# Shaping a minibinder for a Polaribacter sorting domain

A phenylalanine on one of the target's loops reaches toward the binder, whose first two helices gather around its ring. The target is a secretion system C-terminal sorting domain-containing protein from Polaribacter, possibly a single domain of it, and the binder has 63 residues. Every structure and binding effect described here is computed, and none is measured.

Target sequence: MKSIKTRVLVVVFMLGTLVNYANNTNLETNLDAKKIKVAFKDAKKGHQLIIKNSAGVILHTEEVEKKGDLVKIFDFSKLKNGNYTLELEKDFEIIIKSVKVNETEIIFDEASERKIFKPVVRNEANTLMISKIAFDKKPLQVTLFFNDEVILSETVVSETILNRVYKLDSEQKGEYKVIIRNNNRSYTNQFKI

Starting binder: MKKKEKKKKEKEILKEYRENFDKFDKKIWKKALEKGGYIIVKKNGKWVKYPANNFLTLEELLE

Each candidate is made from the incumbent, the best design so far, and compared with it. All mutations are in the binder, and residues numbered above 63 always belong to the target.

## The second helix and the strands

A32, in the second helix, grazes the target's N163 and V165, while I39, in the first strand, brushes K167. What do A32V and I39R do together?

Result: Predicted affinity is about the same, and the incumbent stays. Valine settles against N163 and V165, but arginine still hardly reaches K167, and binder F55 loses that lysine. The small changes may cancel.

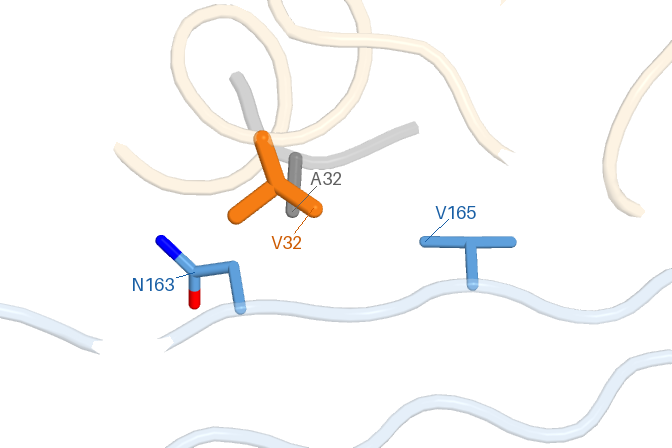
A32V beside target N163 and V165, with the old side chain gray, the new one orange and target residues blue. The close-ups each come from a single predicted structure, whose polar contacts are dashed; some don't hold up in repeat predictions, and the text doesn't count them.

On the first strand, Y38 rests on R164 and Y166 and pairs its backbone with V165 and K167. K42 touches Q172 and makes a backbone hydrogen bond to D169. How do Y38S and K42E fare?

Result: The pair is expected to hurt. The backbone bonds survive, but serine loses R164, and F55 leaves V165 and K167. Lost packing or a new negative charge near D169 could be responsible.

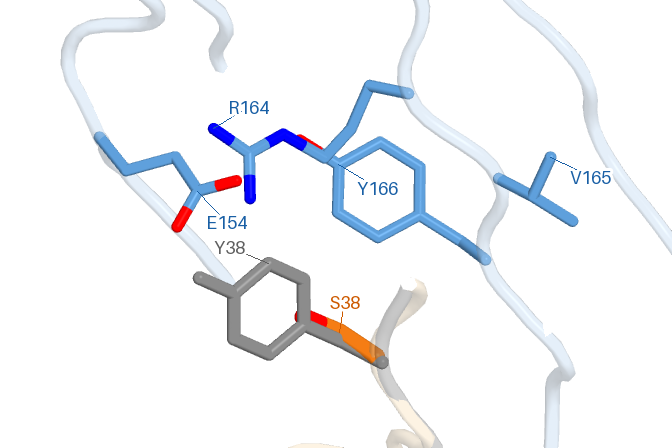
Y38S with target E154, R164, V165 and Y166.

W47, on the second strand, lies against F146 and I151 and shares Q172 with K42, the partner of D169. What follows from K42N with W47F?

Result: Predicted affinity decreases. Phenylalanine keeps only I151, and asparagine merely skims D169, without the hydrogen bond. The smaller residues probably cover this patch less well, though their effects cannot be separated.

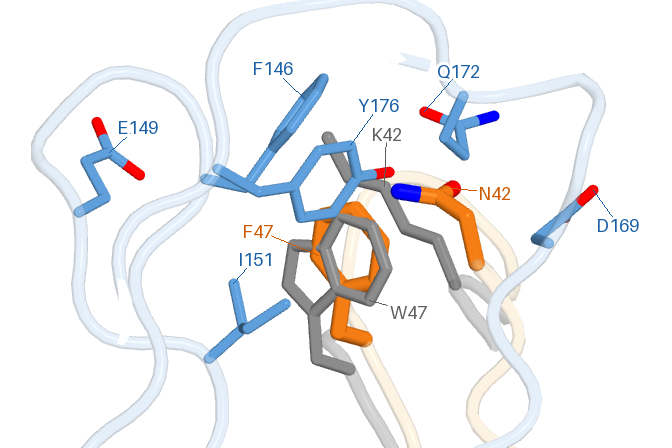
W47F and K42N with target F146, I151, D169 and Q172.

## The helical face

W29, in the second helix, leans on the target's R122 and M129. What happens with W29L?

Result: Predicted binding is essentially unchanged, so tryptophan stays. Leucine finds T127 and V165, and binder F24 gains E124 and T127. This rearrangement may compensate for the missing ring.

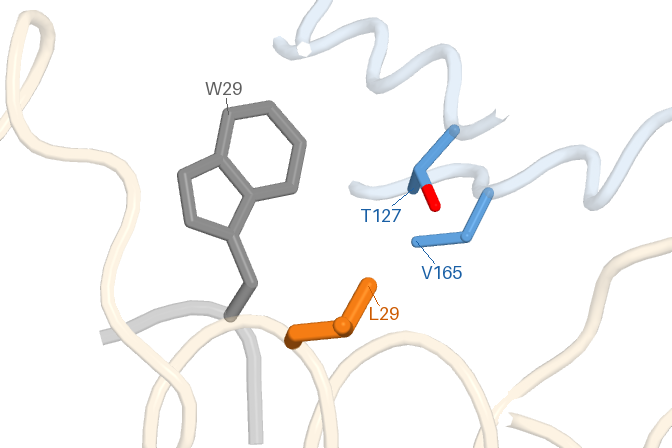
W29L near target T127 and V165, with the old binder overlaid on the new pose.

R18, in the first helix, lies along F92, the loop phenylalanine. It forms a salt bridge with E93 but also sits near the positive K115. How does R18W compare?

Result: This mutation is predicted to impair binding. Tryptophan contacts F92, F117 and I133, but the salt bridge goes and binder Y17 loses F92. Extra hydrophobic contact apparently does not repay a lost charge pair and disturbed neighbours.

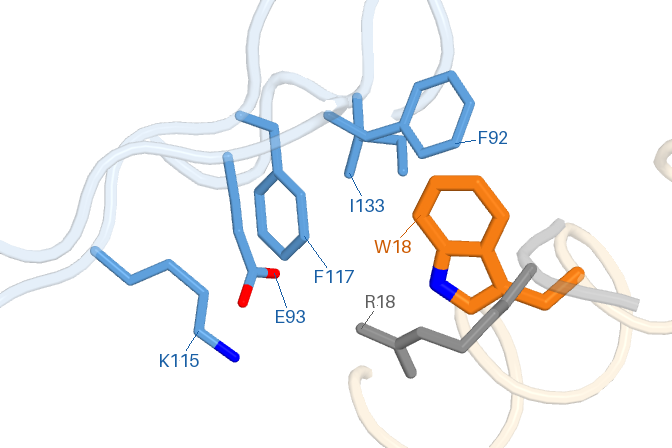
R18W among target F92, E93, K115, F117 and I133.

I13, in the first helix, contacts F135 and I161. D22, in the second, makes a salt bridge to the target's K44, close to the acidic D91. Do the conservative mutations I13L and D22E matter?

Result: Predicted affinity holds roughly level, and neither is kept. Leucine retains only F135, and glutamate has no stable partner. New contacts from L14 to I133 and from Y17 to K132 may offset those losses.

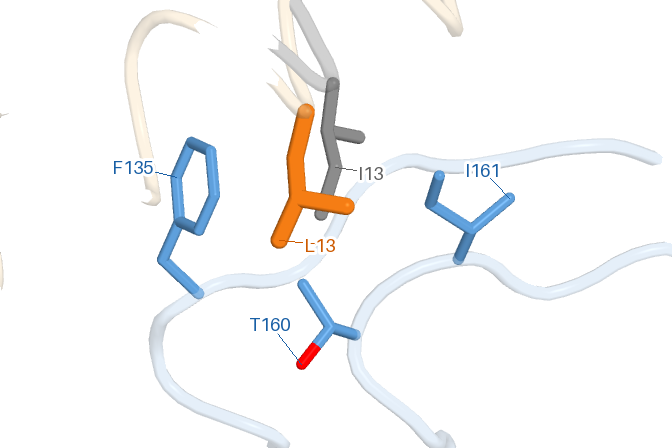
I13L beside target F135, T160 and I161.

## The paired strand

Y38 lays its ring on R164 and Y166, while its backbone hydrogen bonds to V165 and K167. What does Y38D do?

Result: Predicted affinity increases, and this candidate becomes the incumbent. Aspartate keeps the backbone pairing and Y166. In the first helix, K6 gains a salt bridge with E159 and E10 a hydrogen bond to T160. Local contacts do not explain the gain, since D38 lies near the like-charged E154; the binder as a whole may seat better.

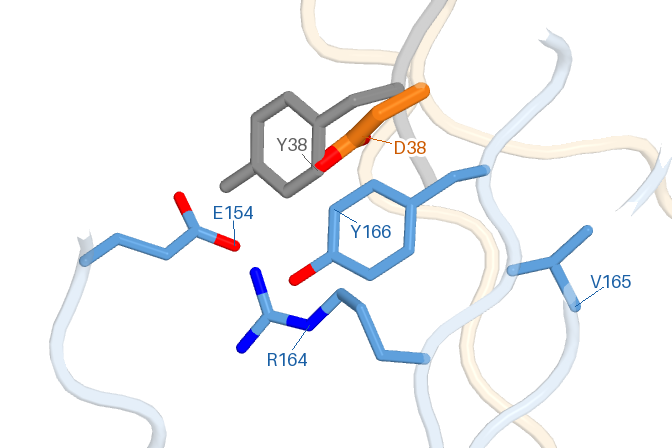
Y38D with target E154, R164, V165 and Y166.

E10 now touches F135 and T160, and D38 rests on Y166 within the strand pairing. Where do E10D and D38G lead?

Result: Together they are expected to hurt. The shorter D10 loses T160, glycine keeps only the backbone bonds, and the binder shifts, breaking salt bridges to the target's K44, R122 and E159. Shorter reach, a more flexible strand or both could account for this.

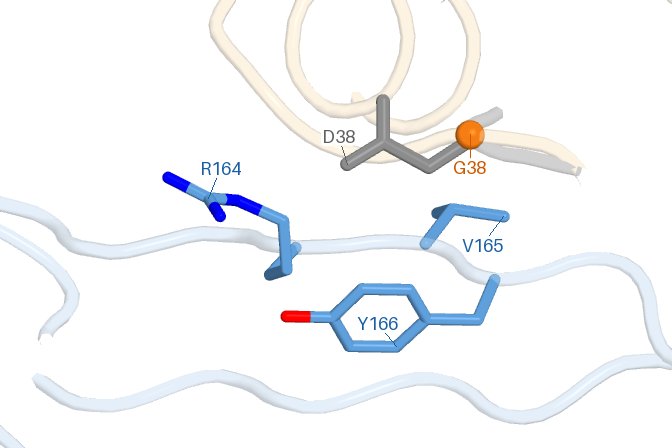
D38G beside target R164, V165 and Y166.

## The helices and their connecting loops

A32 lightly touches M129 and V165 in the incumbent, and F55, in a loop, sits against R164. What if both become leucine, as A32L and F55L?

Result: Predicted affinity decreases. L32 reaches N163 and V165, but L55 has no lasting contact, and the links from K6 to E159 and E10 to T160 disappear. Added bulk at one site or a lost ring at the other may unsettle the fit.

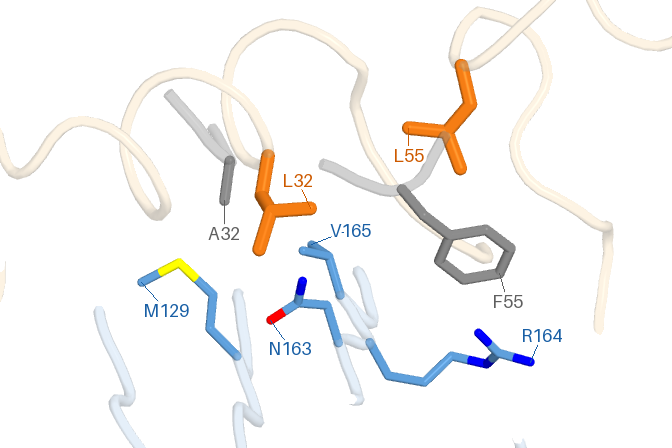
A32L and F55L with target M129, N163, R164 and V165.

Y17, in the first helix, nestles against F92 and I133, while W29 now spans R122, E124, T127 and M129. What comes of Y17K with W29L?

Result: The pair is predicted to impair binding severely. Lysine finds no steady partner, and leucine keeps only E124 and T127. Since W29L alone is about neutral in the starting design, suspicion falls on putting a charge in Y17's hydrophobic site, although Y17K is not tested alone.

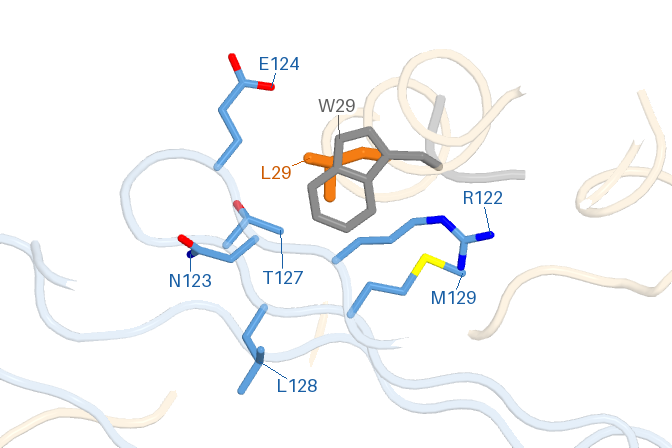
W29L with target R122, E124, T127 and M129.

G36, in the loop before the first strand, just grazes V165. What does a side chain do here, with G36V?

Result: It is expected to hurt. Valine makes no stable target contact, and K6 and E10 release E159 and T160. Glycine may allow a backbone turn that branched valine resists.

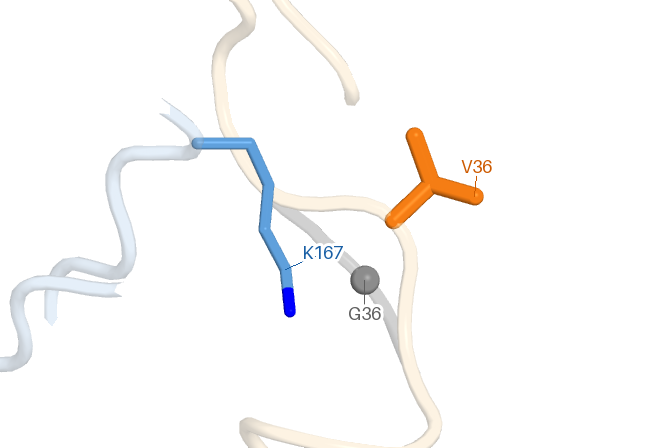
G36V near target K167.

W29 covers R122, E124, T127 and M129, and W47 covers F146, I151, D169 and Q172. How does the binder respond to W29R and W47L?

Result: Predicted affinity decreases sharply. Arginine forms a salt bridge with E124 but lies against the positive R122, while leucine keeps W47's partners except D169. Repulsion and a smaller hydrophobic surface may both contribute.

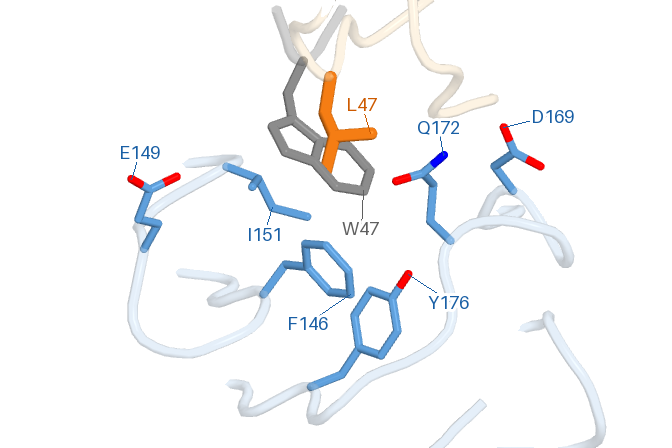
W47L among target F146, I151, D169 and Q172.

## The rim of the interface

K6 forms a salt bridge with E159, and L61, in the third helix, touches I161. What is the effect of K6Q with L61P?

Result: These mutations are predicted to impair binding. Glutamine only brushes T160, and proline has no consistent contact. Losing the charge pair is a plausible cost, as is proline's tendency to disrupt a helix.

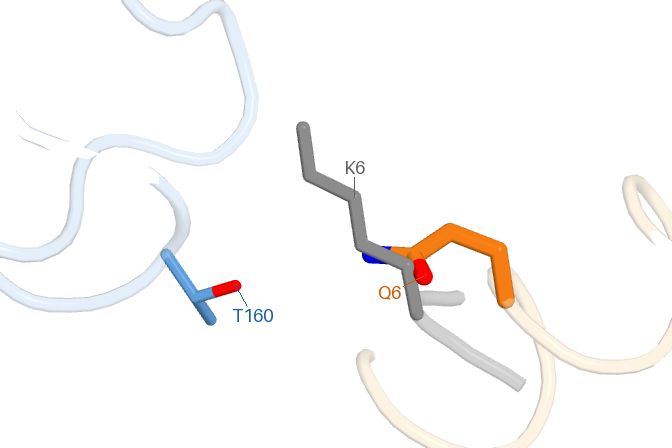
K6Q near target T160, with the old binder overlaid on the new pose.

L58, also in the third helix, rests on T160. Which way does L58R go?

Result: Predicted affinity decreases. Arginine makes a salt bridge with D169 and contacts E171, while E10 loses T160 and I13 loses I161. The new charge pair seems to come at the expense of the first helix's fit.

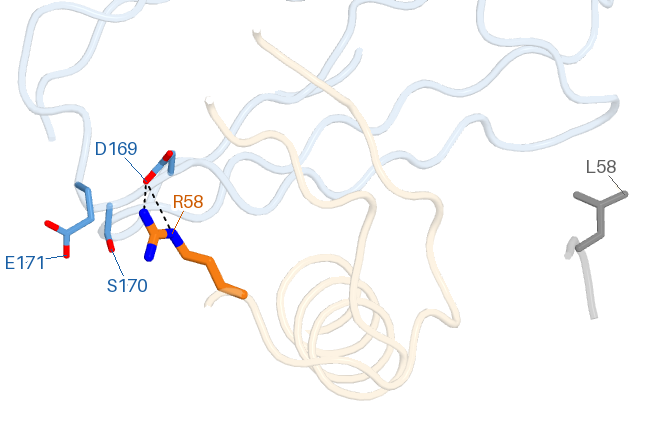
L58R near target D169, S170 and E171, with the old binder overlaid on the new pose.

D22 pairs with the target's K44 while sitting near D91, another negative charge. What does D22Y bring?

Result: The mutation is expected to hurt. Tyrosine hydrogen bonds to D91 and touches F92, but the bridge to the target's K44 goes, as do the links to E159 and T160. The D22E candidate loses that bridge with little predicted effect, so the wider disturbance may matter more.

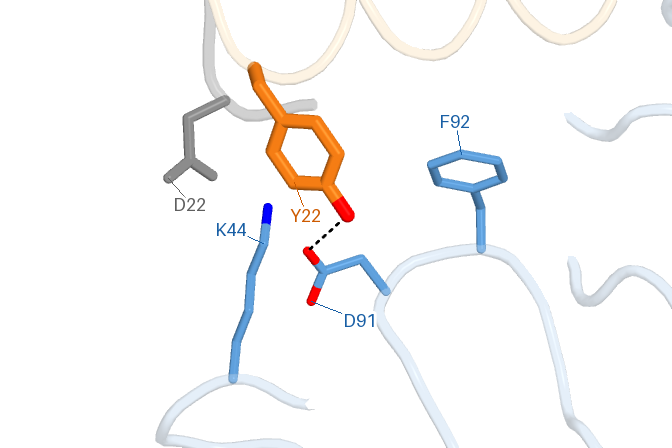
D22Y with target K44, D91 and F92.

I39 makes glancing contact with K167 from the first strand, and F55 leans on R164 from its loop. What about two glutamates, I39E and F55E?

Result: The pair is predicted to improve binding and joins Y38D in the new incumbent. E39 still only brushes K167, and E55 lies against N163. Acids may suit the neighbourhood of R164 and K167, but no new salt bridge appears, and the contacts leave the cause unresolved.

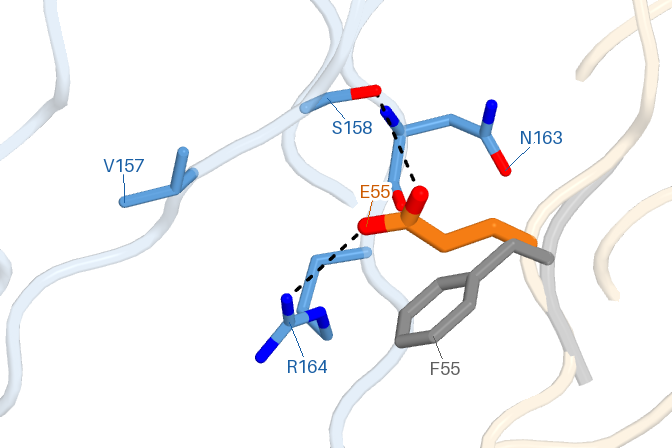
F55E with target V157, S158, N163 and R164.

W29 now adds a hydrogen bond to E124 to its packing across R122, E124, T127 and M129. L56, in a loop, touches N163 and bonds to it through the backbone. How do W29Y and L56N fare?

Result: Predicted affinity decreases, and the incumbent stays. Tyrosine loses R122 and the hydrogen bond, while asparagine only skims T160 and N163. Loosening at either site could explain the outcome.

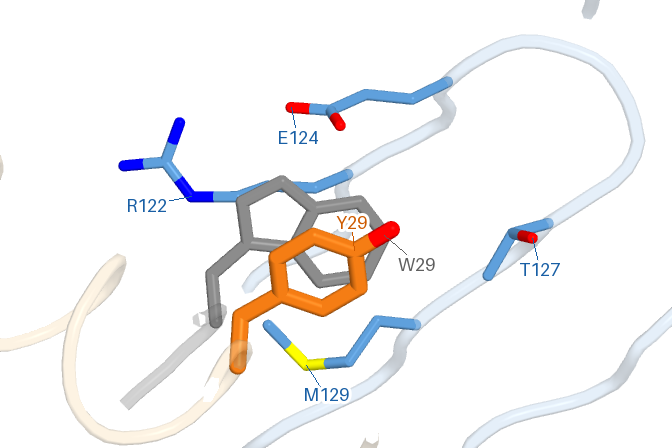
W29Y with target R122, E124, T127 and M129.

## The whole interface

The best design overall carries Y38D, I39E and F55E. It is predicted to bind better than the start, and its interface is modelled with confidence.

Final binder: MKKKEKKKKEKEILKEYRENFDKFDKKIWKKALEKGGDEIVKKNGKWVKYPANNELTLEELLE

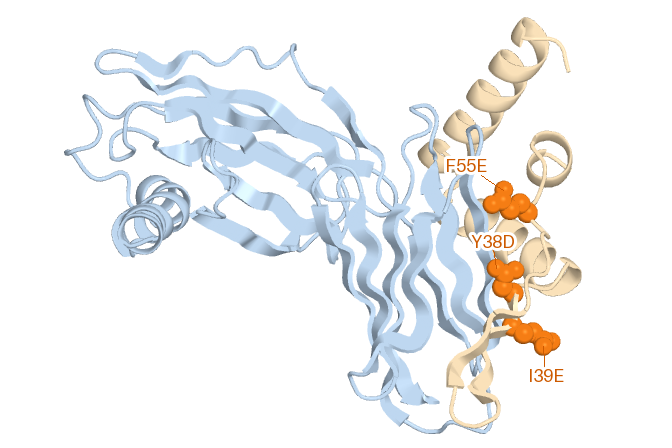
The final complex, with the target pale blue, the binder pale orange and side chains that differ from the start as orange spheres.

The predictions favor a binder strand whose backbone pairs with the target's V165, K167 and D169, with hydrophobic I40 against L152, Y166 and L168. Acidic residues suit this region: aspartate at binder position 38 is expected to help by itself, while glutamates at 39 and 55 are supported only as a pair.

On the helical face, the favored design sets aromatic Y17 and F21 around the target's F92, with positive R18 reaching E93. Hydrophobic I13, L14, L58 and L61 cover F117, F135 and I161. Tryptophans remain at 47, over F146 and I151, and at 29, over M129, although leucine at 29 is tolerated in the starting design. The case for Y17 and W47 rests on paired mutations, and that for L14, F21 and I40 on contacts alone.

The predictions also lean toward keeping positive K6 by E159, E10 by T160 and glycine at 36. They argue against tryptophan at 18, tyrosine at 22 and arginine at 58, each of which gains contacts locally while losing others elsewhere. Above all, they disfavor exchanging aromatic rings for charged or smaller side chains at 29 together with 17 or 47.